Student: The target is an RNA-binding protein from an unclassified Burkholderia.

Target sequence: MLLLQPVEDTVSDEDIQGFLSRYGFPPFVSIERMAGAGIRPAVLLGFHDLQPEALRTLQARIHHVFWNGHTIDAITVQHAWLSDYRDALS

Starting nanobody: EVQLVESGGGLVQTGGSLRLSCTASGSISSFDAMGWYRQVPGTQYELVAGIRSNGRIKYEDSVKGRFTISRDNAKNTLYLQMNSLKPEDTGMYYCAGKARGSRYSSWGQGTQVTVSS

Here is the predicted structure of the unmutated complex.
Amino acid sequence: MLLLQPVEDTVSDEDIQGFLSRYGFPPFVSIERMAGAGIRPAVLLGFHDLQPEALRTLQARIHHVFWNGHTIDAITVQHAWLSDYRDALS
Amino acid sequence: EVQLVESGGGLVQTGGSLRLSCTASGSISSFDAMGWYRQVPGTQYELVAGIRSNGRIKYEDSVKGRFTISRDNAKNTLYLQMNSLKPEDTGMYYCAGKARGSRYSSWGQGTQVTVSS
């Protein structure tokens, strides 16, 4: 899973996908929008069959990139309990 | 929108205990998954404990046997009982929940837990 922050709720899925594709990411297969008073707006993205090492390489390409008016923090996340896309398939 | 509010954090000595509470403004029974996350500023969010509507529970390896997650649907409250606390448990603890198939998760403002040596 990949966490991007900040990403405001007004930013479309298509805009996020377009940004990531420019840096060589495959299409994400899941998206969770994180909301709450203690959390800057963020997205948590899931990818199909993307190896952890490949994800880390791609994450490094976009970490601290200026996009859509913000400097983006990109963080790889394991064990995304709330965003386990396998439960969405059942 | 269900709002979540954490409480019960504080300063405690190594070996101590705390009980965190997370109270929802609406029914927590709408969440398929709930959990407690923690963050030390500048680090990633770490799942501490999770609970699903089907009763499945998960703990991070470092807290197994010390922490217990529970939920009380009648009180709209999620709990985390933390025993045998260690300095490495220090962090901001967040309550979070998500309905099945939702594109959004709900997160609280967090409650600080500080464990002194």

Every structure and effect discussed here is predicted, and none is measured.

Numbering sequentially along each chain, the first mutant changes the binder's lysine 98 to glutamate and serine 105 to glycine. What happens?

Tutor: Predicted affinity decreases. Both original CDR3 residues touch the target's Glu32, with Ser105 hydrogen bonding to it, whereas the mutant cannot be placed reliably. Glutamate may repel Glu32, and glycine lacks the hydroxyl, but their effects cannot be separated. The start remains the working design.

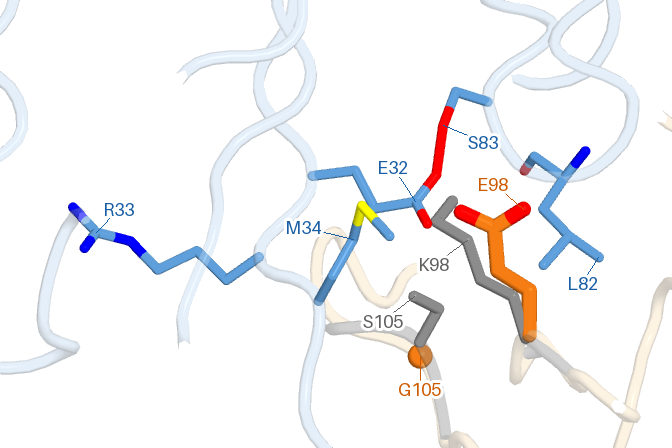
Lysine 98 to glutamate and serine 105 to glycine, overlaid on the earlier pose near target Glu32, with old side chains gray, new ones orange and target residues blue. Only one of the repeated predictions is pictured each time, with dashes for its possible hydrogen bonds; the text follows the consensus of the predictions, so the two can differ.

Student: What about arginine 52 to lysine, in CDR2?

Tutor: Predicted affinity holds steady, and the change is not kept. Lysine still lies against the target's Trp81 and hydrogen bonds to its backbone. Arginine's salt bridge to target Asp87 disappears, suggesting that it contributes little.

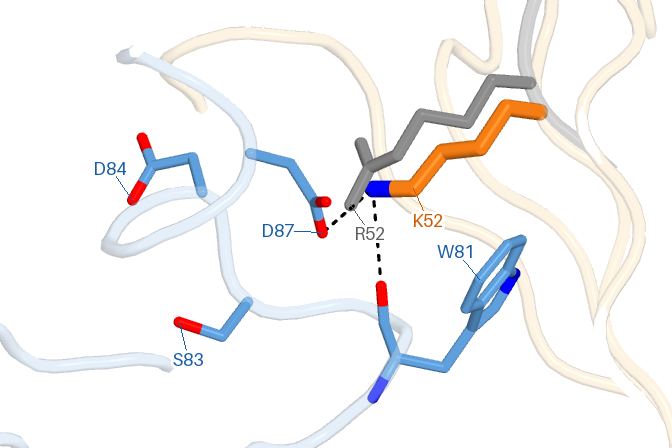
Arginine 52 to lysine, near target Trp81 and Asp87.

Student: And methionine 34 to threonine with arginine 100 to histidine?

Tutor: Predicted affinity is about the same, so neither is adopted. In CDR1, either residue 34 bonds to target Trp81 through its backbone, which threonine can offer as readily as methionine. In CDR3, neither residue 100 touches the target consistently.

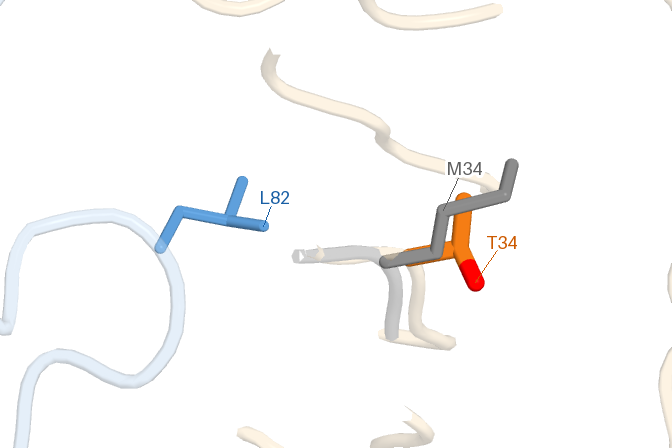
Methionine 34 to threonine, near target Leu82.

Student: How does arginine 103 to proline fare?

Tutor: It decreases predicted affinity. Arg103 in CDR3 forms a salt bridge with target Asp13 and pairs its backbone with that of target Arg33. Proline has neither a charge nor a backbone NH, which may explain why the mutant has no dependable pose.

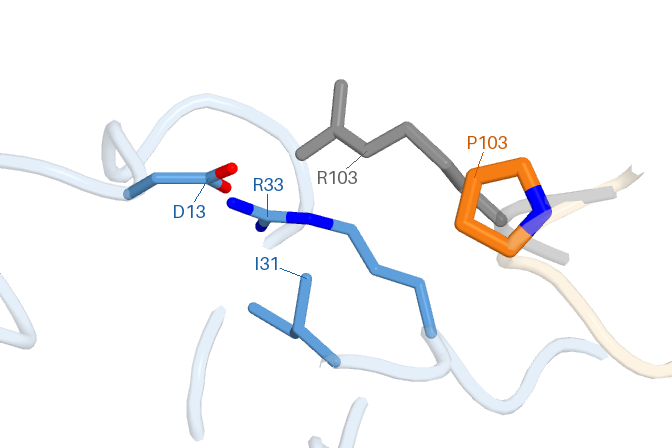
Arginine 103 to proline, overlaid on the earlier pose near target Asp13 and Arg33.

Student: Next door, what does tyrosine 104 to isoleucine do?

Tutor: It leaves predicted affinity essentially unchanged. Tyrosine hydrogen bonds to target Asp9 and rests on Arg33, while isoleucine only grazes the target. Elsewhere, binder Tyr37 gains a hydrogen bond to target Trp81, and binder Trp107 loses target Leu82. The ring seems dispensable, but the working design stays as it is.

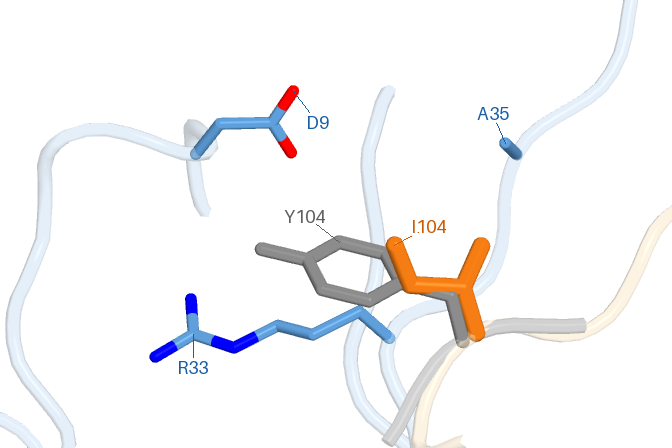
Tyrosine 104 to isoleucine, near target Asp9 and Arg33.

Student: Suppose we combine lysine 98 to histidine and tyrosine 104 to histidine?

Tutor: Predicted affinity decreases. Lys98 touches the target's Glu32 and Leu82, and Tyr104 its Asp9 and Arg33, but the histidines' contacts are uncertain. Since position 104 tolerates isoleucine, suspicion falls on 98, though this pair cannot settle it.

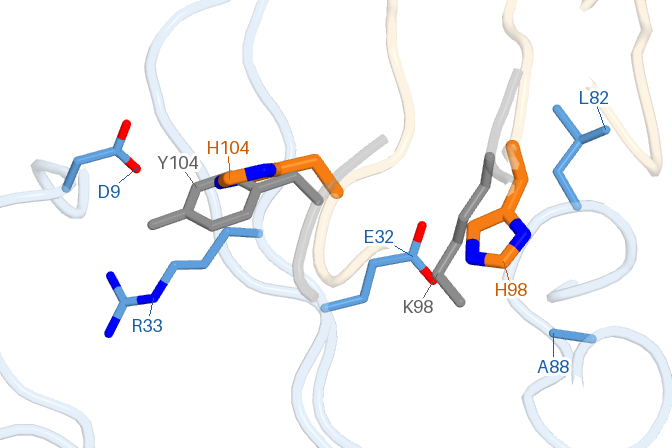
Lysine 98 to histidine and tyrosine 104 to histidine, near target Glu32 and Asp9.

Student: What about arginine 52 to tyrosine with tyrosine 104 to arginine?

Tutor: Predicted affinity increases, and this becomes the working design. Position 52 trades the target's Trp81 and Asp87 for its helical Leu82 and Tyr85, plausible partners for an aromatic ring. Arg104 replaces the hydrogen bond to target Asp9 with a salt bridge.

The pose also shifts: binder Arg56 and Arg103 reach target Ala88 and Ile31, respectively, while binder Met34 and Trp107 let go of target Trp81 and Leu82. Neither change can take the credit alone.

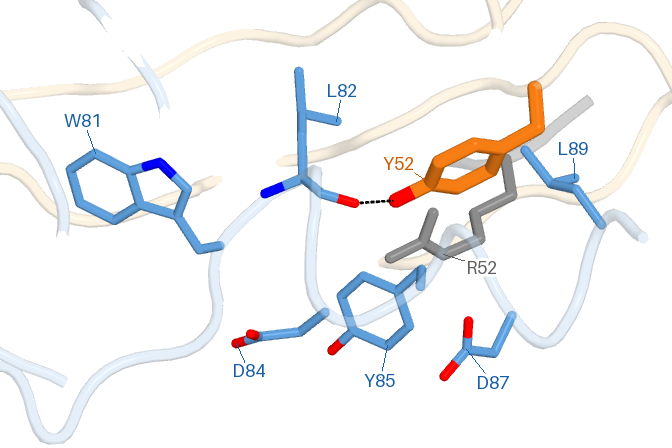
Arginine 52 to tyrosine, near target Trp81, Leu82 and Tyr85.

Student: From there, what does serine 105 to methionine do?

Tutor: Predicted affinity decreases sharply. Serine hydrogen bonds to target Glu32 while its backbone pairs with target Arg33 and Ala35. Methionine yields no convincing complex, probably because such a close approach suits a small, polar side chain.

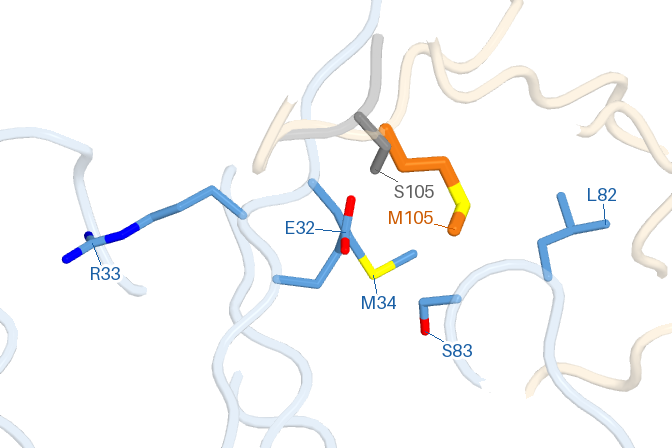
Serine 105 to methionine, near target Glu32 and Arg33.

Student: And alanine 33 to valine with lysine 98 to glutamate?

Tutor: There is a large decrease in predicted affinity. Binder Ala33 and Lys98 now only brush target Leu82 and Glu32, respectively, and the mutant's placement is unclear, so contacts explain little. Added bulk or repulsion between glutamates could be responsible.

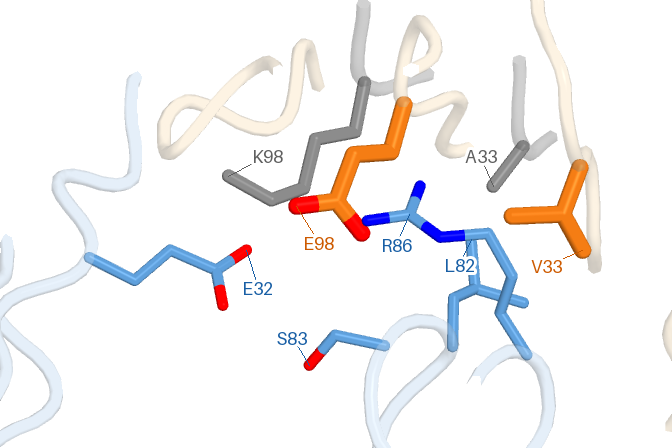
Alanine 33 to valine and lysine 98 to glutamate, near target Leu82 and Glu32.

Student: What about alanine 33 to threonine by itself?

Tutor: Predicted affinity decreases. Where alanine skims target Leu82, threonine sits against target Trp81, and binder Arg56 loses target Ala88. A branched side chain here may disturb the surrounding fit, so alanine stays.

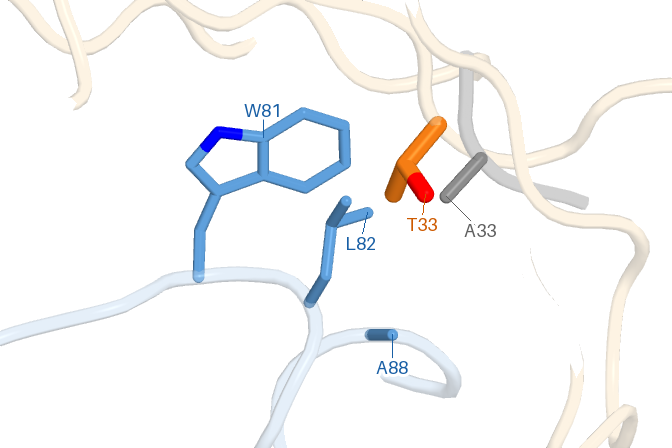
Alanine 33 to threonine, near target Trp81, Leu82 and Ala88.

Student: Also in CDR1, how does glycine 35 to serine fare?

Tutor: Predicted affinity hardly moves. Both residues make only glancing contact with target Leu82. Binder Arg103 is no longer close to the like charge of target Arg33, without evident benefit. The working design keeps glycine.

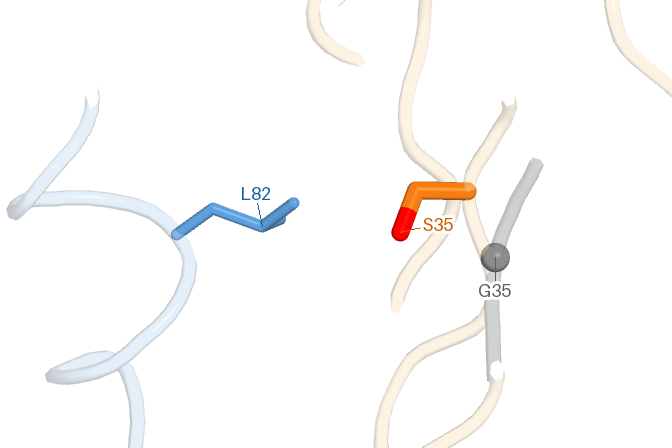
Glycine 35 to serine, near target Leu82.

Student: And aspartate 32 to tyrosine with glycine 35 to glutamine?

Tutor: Together they greatly decrease predicted affinity. The original residues lightly touch target Leu89 and Leu82, respectively, and no trustworthy arrangement emerges for the mutant. Glutamine may not fit where serine does, although tyrosine could also be responsible.

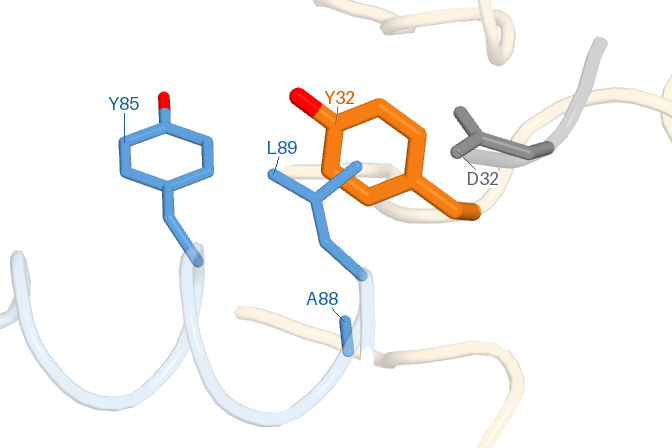
Aspartate 32 to tyrosine, near target Tyr85 and Leu89.

Student: What happens with arginine 103 to glycine?

Tutor: Predicted affinity decreases steeply, and the pose becomes uncertain. Glycine cannot supply arginine's salt bridge to target Asp13 or its packing against target Ile31, and its flexibility may loosen the backbone pairing. Taken with proline, this suggests that the side chain, the backbone shape or both matter.

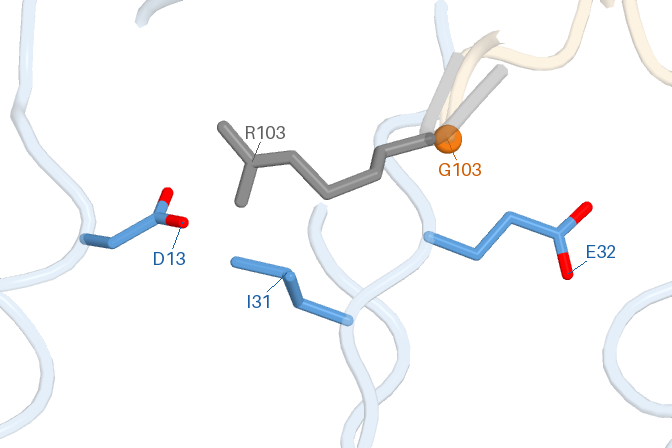
Arginine 103 to glycine, near target Asp13 and Ile31.

Student: How about lysine 58 to tryptophan, in CDR2?

Tutor: That increases predicted affinity, and it joins the working design. Lysine has no lasting target contact in this pose, whereas tryptophan lies against the target's Ala80 and Tyr85. Its broad ring probably covers nonpolar surface that lysine leaves exposed.

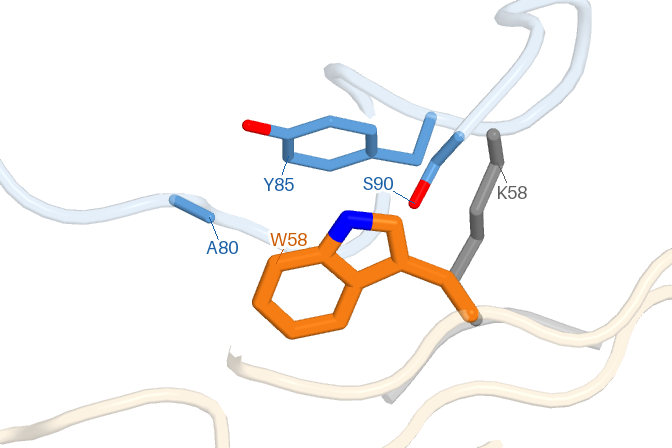
Lysine 58 to tryptophan, near target Ala80 and Tyr85.

Student: What of glycine 35 to methionine with tyrosine 52 to tryptophan?

Tutor: Predicted affinity decreases markedly. Tyr52 nestles against the target's Leu82, Tyr85 and Arg86 and hydrogen bonds to the backbone of Leu82, a residue that binder Gly35 just reaches. The mutant cannot be positioned with confidence. Tryptophan lacks the hydroxyl, and either larger residue might crowd the helix.

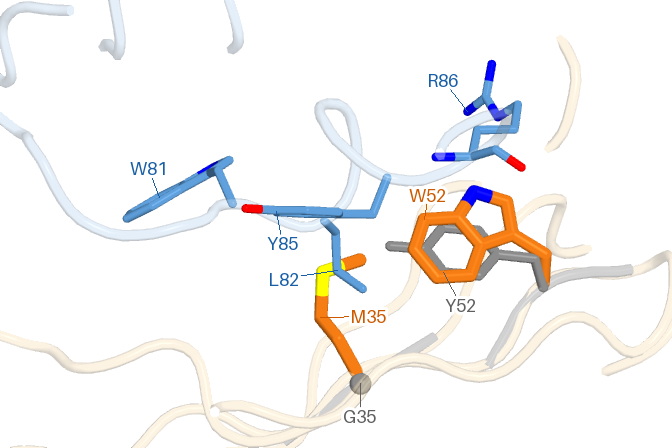
Glycine 35 to methionine and tyrosine 52 to tryptophan, overlaid on the earlier pose near target Leu82 and Tyr85.

Student: And glycine 35 to glutamate with arginine 100 to histidine?

Tutor: A large decrease in predicted affinity follows, with no reliable pose. Gly35 and Arg100 only graze target Leu82 and Arg86, respectively. Histidine 100 is tolerated in an earlier mutant, so bulk and charge beside the leucine are the likelier cause, though the pose has shifted since then.

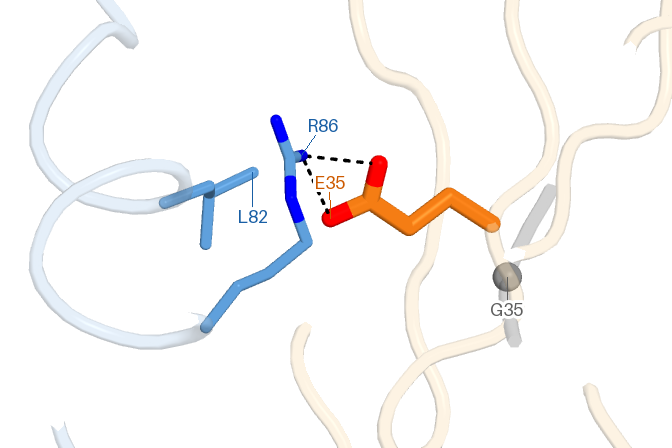
Glycine 35 to glutamate, near target Leu82 and Arg86.

Student: What does arginine 56 to tyrosine do?

Tutor: Predicted affinity increases, so the working design takes it on. This CDR2 tyrosine keeps arginine's contact with target Leu89 and adds target Tyr85, plausibly extending the aromatic cluster on the helix. Binder Trp58 also gains a hydrogen bond to Tyr85. In the framework, Gln44 bonds to the backbone of target Gln78, and Glu46 meets target His79.

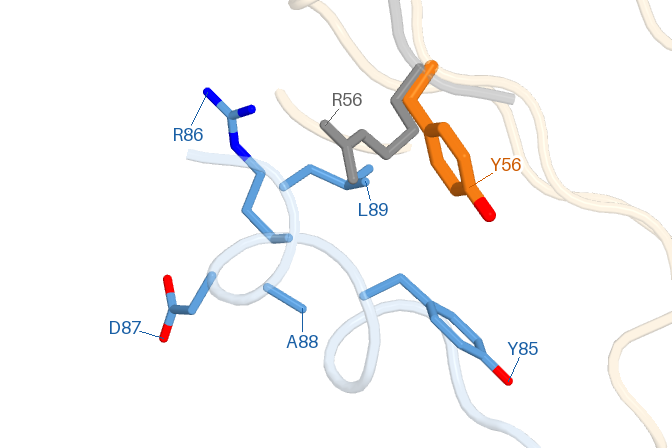
Arginine 56 to tyrosine, near target Tyr85 and Leu89.

Student: And aspartate 32 to serine?

Tutor: Predicted affinity decreases. In the working design, Asp32 forms a salt bridge with target Arg86, while serine makes no consistent contact. The bond from binder Gln44 to target Gln78 also goes. The negative charge appears useful, and aspartate stays.

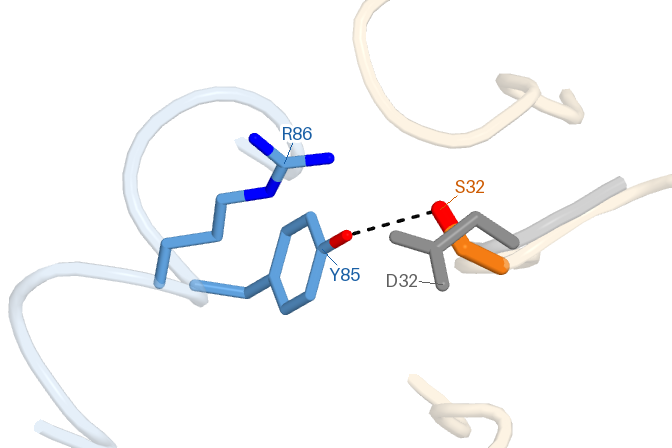
Aspartate 32 to serine, near target Tyr85 and Arg86.

Student: Which design is best overall?

Tutor: The one combining arginine 52 to tyrosine, arginine 56 to tyrosine, lysine 58 to tryptophan and tyrosine 104 to arginine. Its predicted affinity increases greatly over the start, though confidence in the modelled interface is moderate.

Final sequence: EVQLVESGGGLVQTGGSLRLSCTASGSISSFDAMGWYRQVPGTQYELVAGIYSNGYIWYEDSVKGRFTISRDNAKNTLYLQMNSLKPEDTGMYYCAGKARGSRRSSWGQGTQVTVSS

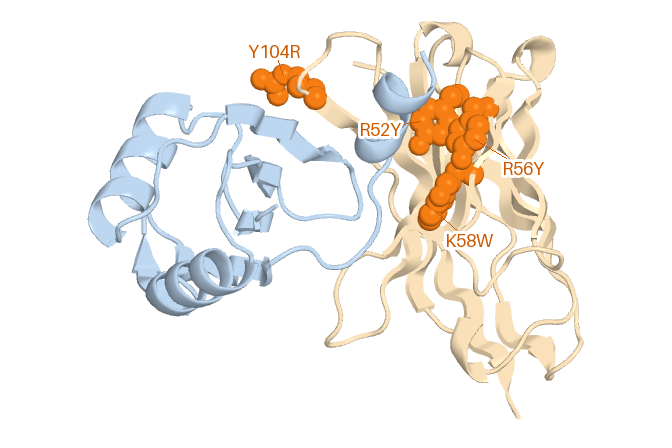
The whole final complex, with the target pale blue, the binder pale orange and side chains that differ from the start as orange spheres.

Student: So what does this target want from a binder?

Tutor: The predictions favor aromatic residues at binder positions 52, 56 and 58, gathered around target Tyr85 and reaching its neighbors Ala80, Leu82 and Leu89. They also favor complementary charges: binder Arg103, Arg104 and Asp32 face target Asp13, Asp9 and Arg86, respectively, although the benefit of Arg104 is never separated from that of Tyr52.

CDR3 pairs its backbone with the target's strand at Arg33 and Ala35, with a small, polar serine favored at binder position 105. The framework's Tyr37, Tyr45, Leu47 and Trp107 surround target Trp81 in the model, but no mutant tests them.

The predictions argue against proline or glycine at binder position 103, methionine at 105, branching at 33 and losing the acid at 32. Large residues at 35 and replacements for Lys98 also look unfavorable, though that evidence comes only from paired changes.